Researcher: Let's start with the molecules. The target is an HMA domain-containing protein from bacteria; domains of this family are best known for binding metal ions.
Target sequence: MIQFQVEGMSCNHCVGAITRAVQGVDPAARVTADVPAQSVKVDSGADVQALRAAIEEAGYPVKSAA
The binder is a nanobody, numbered here sequentially along its chain.
Starting binder: QVQLVESGGGVVQPGRSLRLSCAASGSIGIVDLVGWYRQAPGKQRELVASIEIFRGRINYADSVKGRFTISRDNSKNTMYLQMNSLKPEDTAVYYCYALILRPLSPSIIEGQTYWGQGTQVTVSS

Backbone model:
């Protein structure tokens, strides 16, 4: 389980975009987002830097990853 | 849970057409994206066509532009892929998929992709 703090996640459709980006790296990944908190939890065995890069490429800068 | 069922695959000669259907059932949340992927033996799964529901944008792989048309019947939870001018390189298992957003609480949204079991399309002379 990896938790990302992101920027620009302003609506539920942003969760869709982030989910597509993450699943481009790991098709089995599960994504849960807290839109007010700007946080994204990813349940995946994929490399954290690959997931981060995918989220940023989708338009959501990543402030931190834990 | 969401279940996706494809139909309409088969064996056809080059230049012919097929229409695939994908029916969705179960506890359907908010549909964000629907589409078709395909996978040929020994190759990675590739996008064929998709519809972004909220913006209405339709995307096609370059290899199918002008030959394939994706559409959706909102009243029946069904989407279609019309495949015209089929070529041997279109041979693959075709999967429908849907990206579903599910509100778990007022602030928490789950995004999950669901896949069908696949339908075989074979184009050969």
């Amino acid at each position: 389980m990896i938790q990302f703090q992101v920027e620009g996640m302003s609506c539920n459709h942003c969760v869709g975009a982030i989910t597509r980006a993450v699943q481009g790296v790991d098709p089995a990944a599960r994504v849960t987002a807290d839109v007010p908190a700007q946080s994204v939890k990813v349940d995946s065995g994929a490399d954290v830097q690959a997931l981060r890069a995918a989220i940023e490429e989708a338009g959501y800068p990543v402030k931190s990853a834990a | 849970q969401v279940q996706l069922v494809e139909s309409g695959g088969g064996v056809v000669q080059p230049g012919r057409s097929l229409r695939l259907s994908c029916a969705a059932s179960g506890s359907i949340g908010i549909v964000d994206l629907v589409g078709w992927y395909r996978q040929a033996p020994g190759k990675q799964r590739e996008l064929v066509a998709s519809i972004e529901i909220f913006r209405g944008r339709i995307n096609y792989a370059d290899s199918v532009k002008g030959r394939f048309t994706i559409s959706r019947d909102n009243s029946k939870n069904t989407m279609y892929l019309q495949m015209n001018s089929l070529k041997p390189e279109d041979t693959a298992v075709y999967y429908c998929y849907a990206l579903i957003l599910r509100p778990l609480s007022p602030s928490i949204i789950e995004g999950q992709t669901y896949w069908g079991q696949g339908t075989q399309v074979t184009v050969s002379s």
How does the starting design sit?

Modeller: Mostly through CDR3, which lies across a target helix and the neighbouring strand. On the helix side, L99 rests against the target's G16, T19 and R20, while L101 and I109 cover its N12 and V15. T113 hydrogen-bonds to the target's Q23. Along the strand, the backbones of I109 and G111 hydrogen-bond to the backbones of the target's A33 and V31, I108 lies against D34, and S107 pairs by backbone with V35 while touching P36. The other loops add less: in CDR1, D32 forms a salt bridge with the target's R20 and L33 packs on that same residue; in CDR2, F54 covers H13. Every structure and every change in binding we discuss is a computed prediction; none has been measured.

Researcher: The first variant pairs two changes near the end of CDR3, G111D and T113S. G111 makes the backbone hydrogen bond to the target's V31, and T113 hydrogen-bonds to Q23. What's the predicted binding outcome of G111D with T113S?

Modeller: A large reduction, so the baseline stays. The model no longer settles on a reliable pose, so there are no new contacts to read. Glycine has no side chain, and a charged one at 111 may not fit so close to the strand, though the pair alone can't say which change does the harm.

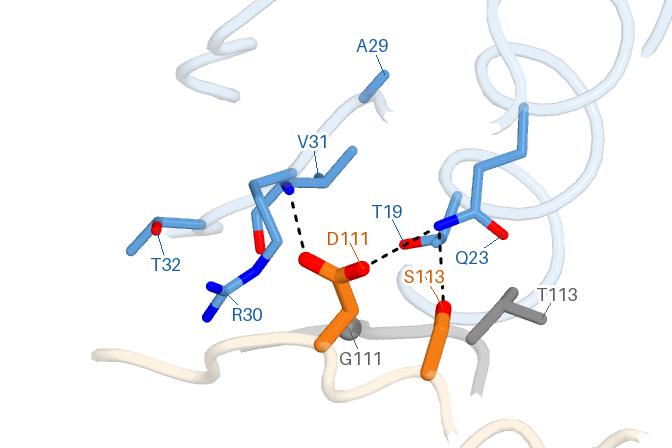
Close-up of G111D and T113S, with the old side chains in gray, the new ones orange and the target's residues, including Q23, R30 and V31, in blue. Each close-up shows one of several predicted models, with close polar atoms joined by dashes; the description keeps to bonds found in a majority of the models.

Researcher: Next, L99E with G111I. L99 packs on the target's G16, T19 and R20; G111 still pairs with V31. What's the verdict on L99E plus G111I?

Modeller: Detrimental, by prediction, and the baseline is kept. Again the pose can't be trusted. L99E swaps a greasy side chain for a charged one and G111I adds bulk where there was none; either could be responsible.

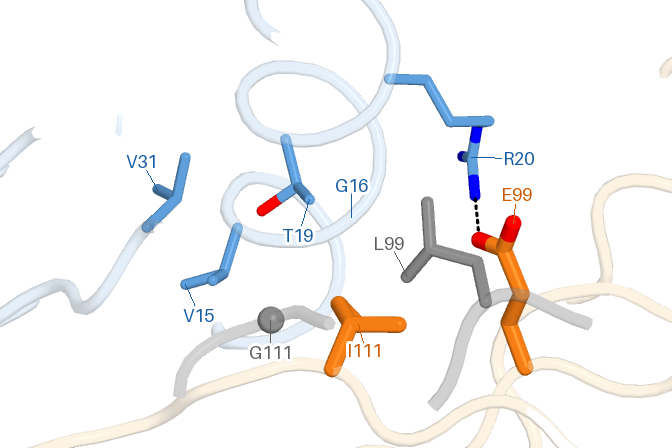
Close-up of L99E and G111I beside the target's V15, G16, T19, R20 and V31.

Researcher: Now a single change, S107Q, in CDR3. S107 holds the target's V35 through its backbone and touches P36. Tell me whether S107Q leaves the binder predicted to bind better or worse than the baseline.

Modeller: Neither; predicted binding looks about equal, and the baseline carries on. Q107 keeps both the backbone bond to V35 and the contact with P36, though L99 loses its touch on G16. The longer side chain is polar but uncharged, and it finds no new partner.

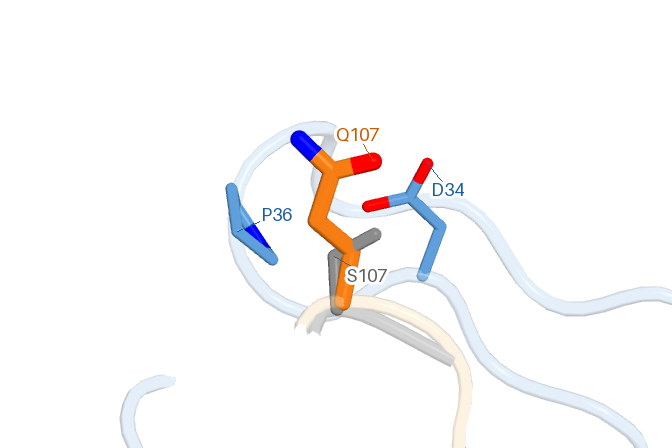
Close-up of S107Q beside the target's D34 and P36.

Researcher: Over to CDR2 and F54N. F54 lies against the target's H13. Following F54N, how does the binder compare with the baseline in predicted binding?

Modeller: Comparably, so the baseline doesn't move. N54 still touches H13 and adds a hydrogen bond to it, while T113 now packs on Q23. The polar contact may simply make up for the lost aromatic surface.

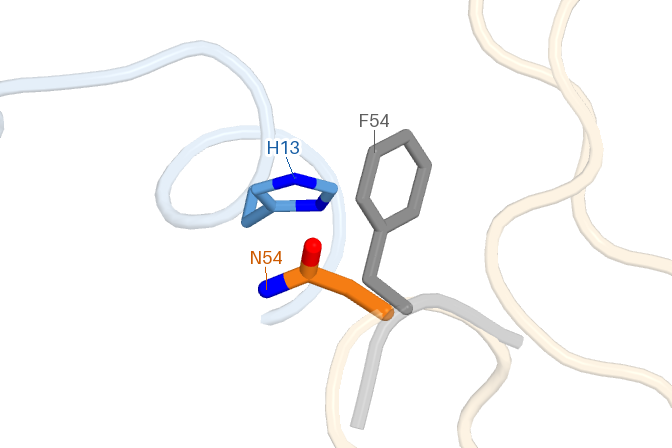
Close-up of F54N beside the target's H13.

Researcher: Then two neighbours in CDR3, I108L and E110R. I108 packs on the target's D34, and E110 only grazes V31 and T32. What's the predicted binding outcome of I108L with E110R?

Modeller: A large reduction; the baseline stands. No dependable pose survives. E110R reverses a charge close to the target's R30, which could cause repulsion, but I108L came along with it and its share is unknown.

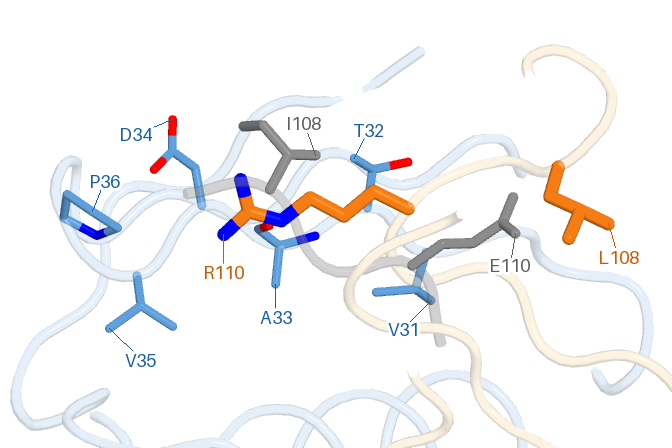
Close-up of I108L and E110R beside the target's strand residues V31 to D34, with V35 and P36.

Researcher: The next variant joins D32Y in CDR1 to S107R in CDR3. D32 has its salt bridge with the target's R20; S107 has its backbone bond to V35 and its contact with P36. Verdict on D32Y plus S107R?

Modeller: Beneficial, by prediction, and this becomes the new baseline. Y32 gives up the salt bridge and lies on the target's H13 and G16. R107 keeps what S107 had and adds a salt bridge with D34. Meanwhile the binder's E52 takes up R20. Opposite charges at 107 and D34 suit each other, but the pair doesn't show how much each change contributes.

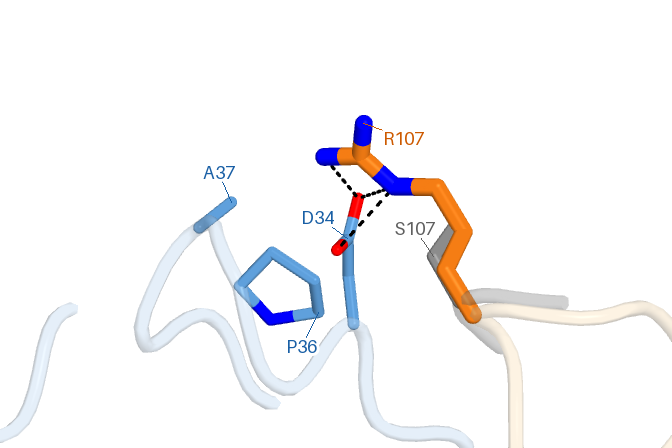
Close-up of S107R beside the target's D34, P36 and A37.

Researcher: Back to CDR2 with F54I, where F54 still covers the target's H13. Tell me whether F54I is predicted to leave binding better or worse than the baseline.

Modeller: Neither; it comes out about equal, and the baseline is unchanged. I54 has no steady contact with the target at all. That suggests the touch on H13 contributes little here.

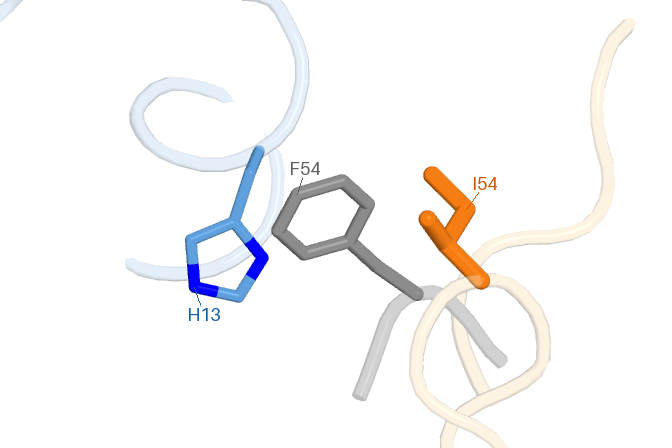
Close-up of F54I beside the target's H13.

Researcher: P103Y now, in the middle of CDR3. P103 has no steady contact with the target. Following P103Y, how does the binder compare with the baseline in predicted binding?

Modeller: It's expected to bind better, so Y103 joins the baseline. The visible gain is modest: Y103 only just reaches the target's N12, and E110 now packs on T32. Tyrosine offers a larger surface than proline, but these contacts don't fully explain the improvement.

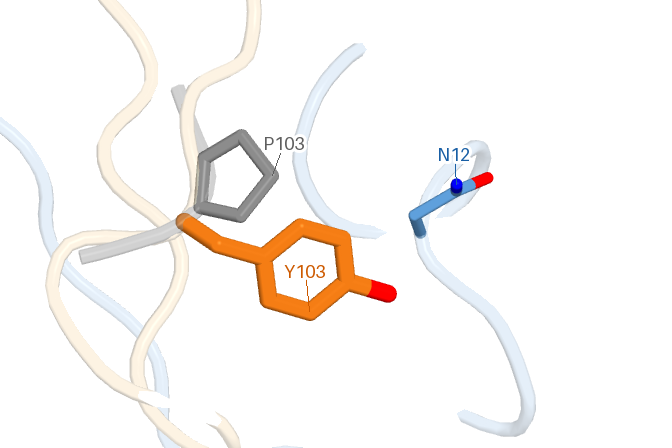
Close-up of P103Y beside the target's N12.

Researcher: Let's take that tyrosine away again, as Y103L, and add I109M. Y103 grazes the target's N12; I109 packs on N12 and V15 and pairs by backbone with A33. What's the predicted binding outcome of Y103L with I109M?

Modeller: A reduction, and the baseline is retained. L103 loses its hold on N12, while M109 keeps every contact I109 had. Leucine lacks tyrosine's ring and hydroxyl, which may matter, but the less regular fit of methionine can't be excluded.

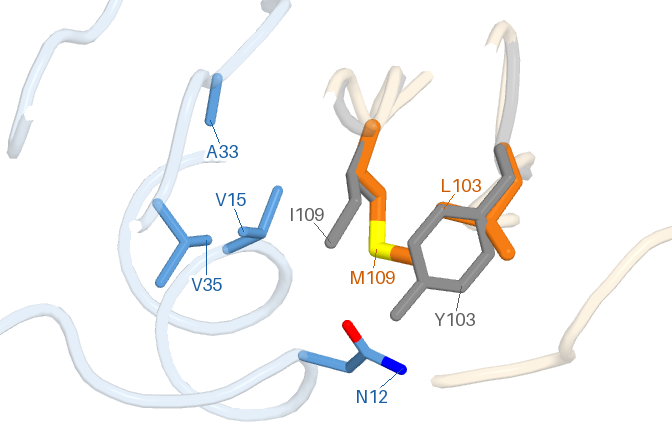
Close-up of Y103L and I109M beside the target's N12, V15, A33 and V35.

Researcher: Next come F54Y in CDR2 and T113S in CDR3. F54 packs on the target's H13, and in this baseline T113 merely grazes Q23. Verdict on F54Y plus T113S?

Modeller: Beneficial, by prediction; both changes enter the baseline. Y54 still covers H13, and S113 now hydrogen-bonds to Q23. Serine keeps threonine's hydroxyl with less bulk, which may help, but nothing here separates the two changes.

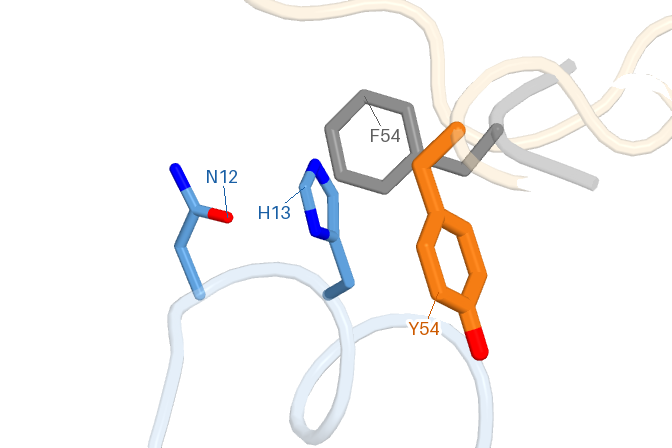
Close-up of F54Y beside the target's N12 and H13.

Researcher: I108P, then, on its own. I108 packs on the target's D34. Tell me whether I108P is predicted to bind better or worse than the baseline.

Modeller: Worse, so I108 stays. P108 drops D34 and only skims T32 and A33. Y103 gains a hydrogen bond and packing on N12, but L101 lets go of N12 and G16, and E110 lets go of T32. Proline is rigid, and it may disturb the loop around it.

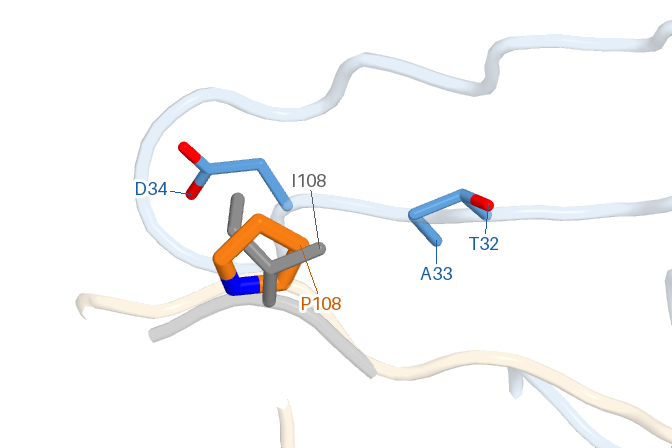
Close-up of I108P beside the target's T32, A33 and D34.

Researcher: Y32D puts back the original CDR1 residue. Y32 now lies on the target's H13, G16 and A17. Following Y32D, how does the binder compare with the baseline in predicted binding?

Modeller: It's predicted to bind worse, and Y32 is kept. D32 recovers its salt bridge with R20, and Y103 hydrogen-bonds to N12, yet L101 loses G16. The inference is that a broad aromatic surface on the helix is worth more here than the single charge pair.

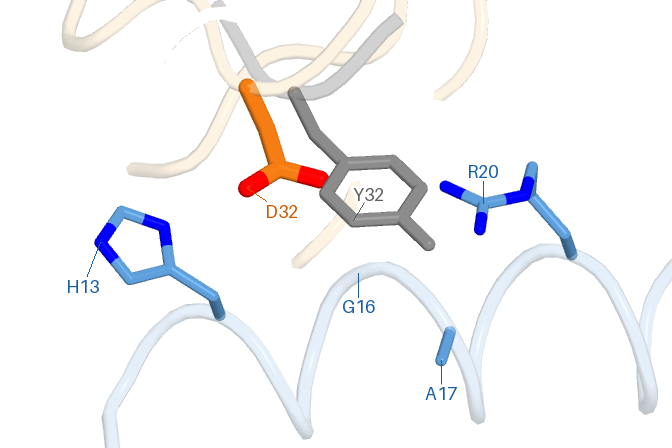
Close-up of Y32D beside the target's H13, G16, A17 and R20.

Researcher: Now L33D in CDR1 with E52Q in CDR2. L33 packs on the target's R20; E52 currently has no steady contact. What's the predicted binding outcome of L33D with E52Q?

Modeller: No meaningful shift, and the baseline remains. D33 forms a salt bridge with R20, and Q52 packs on it too. Around them contacts trade places: Y32 bonds to the backbone of H13 but leaves A17, Y103 bonds to N12 while L101 leaves it, and E110 moves from T32 to R30. The new charge pair may be offset by those losses.

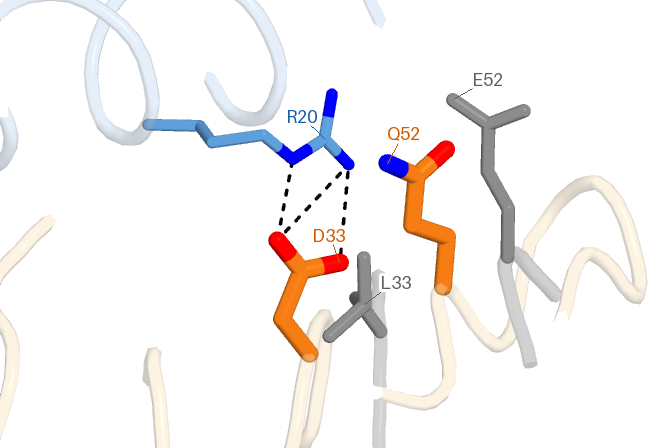
Close-up of L33D and E52Q beside the target's R20.

Researcher: Two more in CDR3: R102H and Q112Y. R102 has no steady contact, and Q112 barely meets the target's T19. Verdict on R102H plus Q112Y?

Modeller: Beneficial, by prediction, and this is the new baseline. H102 still touches nothing steadily, but Y112 packs on R30, while L101 gives up G16. An aromatic ring often sits well against arginine's positive charge, so Y112 is the likelier contributor, though R102H isn't tested apart from it.

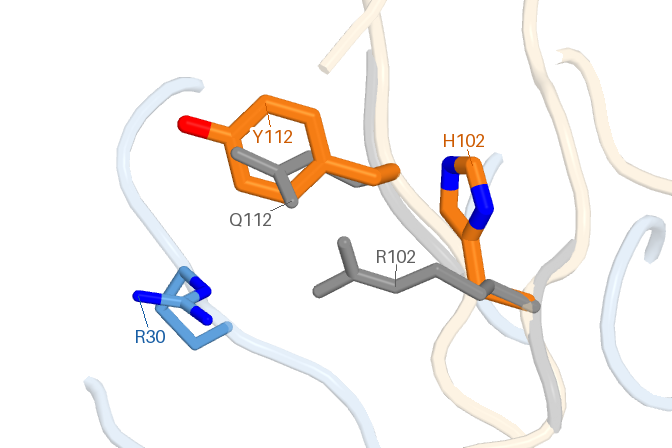
Close-up of R102H and Q112Y beside the target's R30.

Researcher: Y32D returns, this time with Y54F. Y32 packs on the target's H13, G16 and A17, and Y54 on H13. Tell me whether Y32D plus Y54F is predicted to bind better or worse than the baseline.

Modeller: Much worse; the baseline holds. D32 regains the salt bridge with R20 and still touches G16, F54 still covers H13, and L99 picks up G16. Losing the ring at 32 fits the earlier result for Y32D, but the contacts don't explain why the drop is so large.

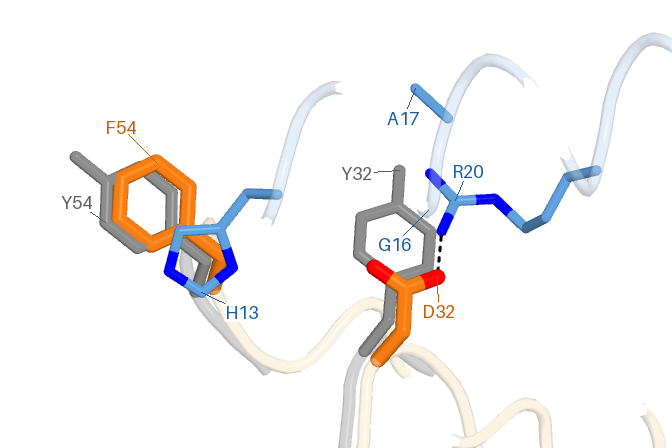
Close-up of Y32D and Y54F beside the target's H13, G16, A17 and R20.

Researcher: Position 54 alone, as Y54H. Y54 packs on the target's H13. Following Y54H, how does the binder compare with the baseline in predicted binding?

Modeller: Comparably, and the baseline is left as it is. H54 packs on H13 just as Y54 does. Both side chains are aromatic, so one plausibly stands in for the other.

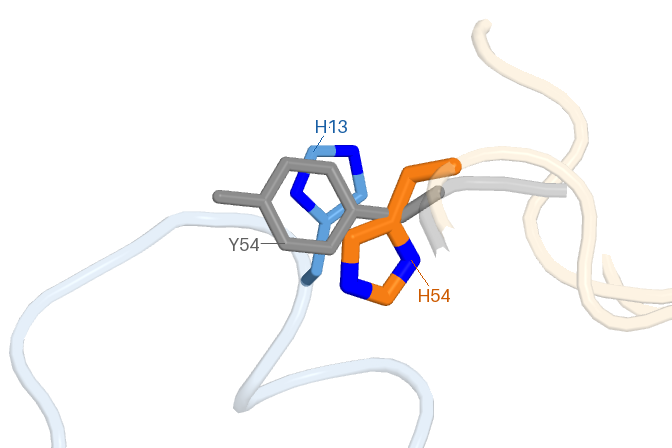
Close-up of Y54H beside the target's H13.

Researcher: L99G with I109W, both in CDR3. L99 packs on the target's T19 and R20; I109 packs on N12 and V15 and pairs by backbone with A33. What's the predicted binding outcome of L99G with I109W?

Modeller: A large reduction, so neither change is adopted. The pose becomes unreliable. Glycine strips away greasy surface and tryptophan is far bulkier than isoleucine; the pair doesn't tell us which matters more.

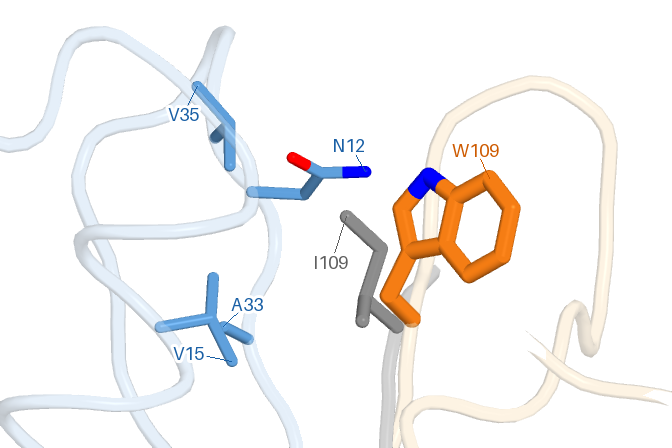
Close-up of I109W beside the target's N12, V15, A33 and V35.

Researcher: G111Q, by itself. G111 still makes its backbone bond to the target's V31. Verdict on G111Q?

Modeller: Detrimental, by a wide margin in the prediction, and G111 stays. No trustworthy pose emerges. With nothing else altered, the loss belongs to this change, and the likely reason is that there's little room for a side chain.

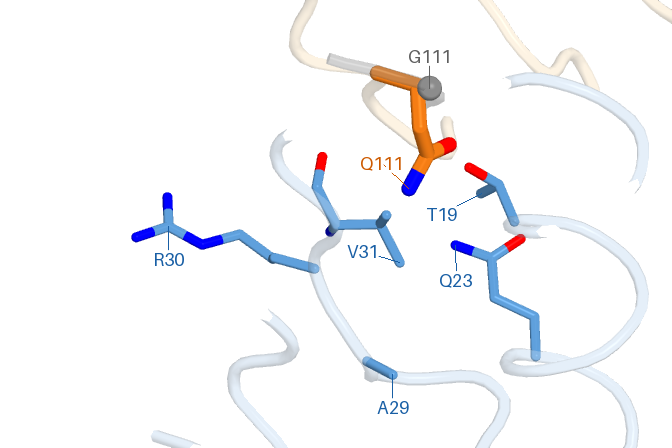
Close-up of G111Q beside the target's T19, Q23, A29, R30 and V31.

Researcher: And I109T, also alone. I109 has its packing on the target's N12 and V15 and its backbone bond to A33. Tell me whether I109T is predicted to bind better or worse than the baseline.

Modeller: Worse, and I109 is kept. T109 still pairs with A33 and touches V15, and it hydrogen-bonds to N12. Y103 packs on N12 as well, but R107 loses P36. Threonine is smaller and more polar than isoleucine, so it probably fills this greasy spot less well.

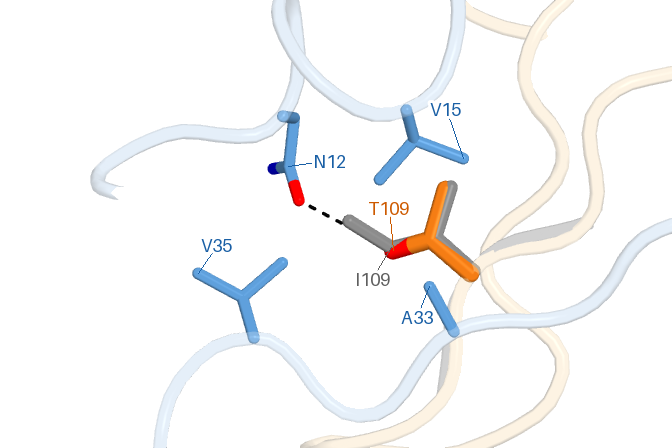
Close-up of I109T beside the target's N12, V15, A33 and V35.

Researcher: So which design is the overall best?

Modeller: The baseline that R102H and Q112Y produced. It carries D32Y, F54Y, R102H, P103Y, S107R, Q112Y and T113S, and it's predicted to bind far better than the starting design, with a confidently modelled interface.
Final binder: QVQLVESGGGVVQPGRSLRLSCAASGSIGIVYLVGWYRQAPGKQRELVASIEIYRGRINYADSVKGRFTISRDNSKNTMYLQMNSLKPEDTAVYYCYALILHYLSPRIIEGYSYWGQGTQVTVSS

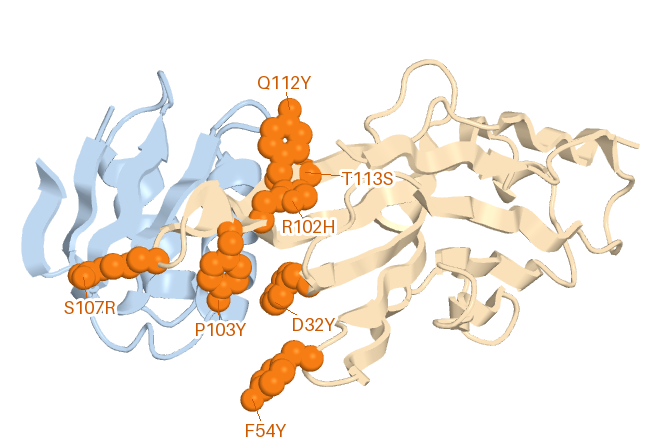
The whole final complex, with the target in pale blue, the binder in pale orange and the side chains that differ from the start as orange spheres.

Researcher: What does this target want from a binder, then?

Modeller: The predictions favor a CDR3 that covers the helix with greasy side chains and runs along the strand by its backbone. Position 111 should stay glycine: G111Q fails alone, and both pairs that replaced G111 fail too. Position 109 favors isoleucine against the target's N12 and V15; threonine alone is worse, and methionine and tungsten-sized bulk like tryptophan lose in pairs. I108 also looks worth keeping, since proline there is worse. Leucine at 99 is a reasonable choice, though glutamate and glycine were only tried in losing pairs, and L101 was never changed.

Researcher: And around that core?

Modeller: A tyrosine at 32 is favored over aspartate for lying on the helix near H13 and G16, even though aspartate reaches R20. Tyrosine at 103 improves on proline. Arginine at 107 can pair with the target's D34, and tyrosine at 112 can pack on R30, but each arrived with a partner, so its own share is uncertain. Serine at 113 can bond to Q23, with the same caveat. Glutamate at 110 forms a salt bridge with R30 in the final model, so a positive charge there looks unwise, though it was only tried beside I108L. Position 54 is forgiving: several quite different side chains come out about equal. What to avoid, above all, is any side chain at 111, and trading greasy or aromatic cover on the helix for a lone polar contact.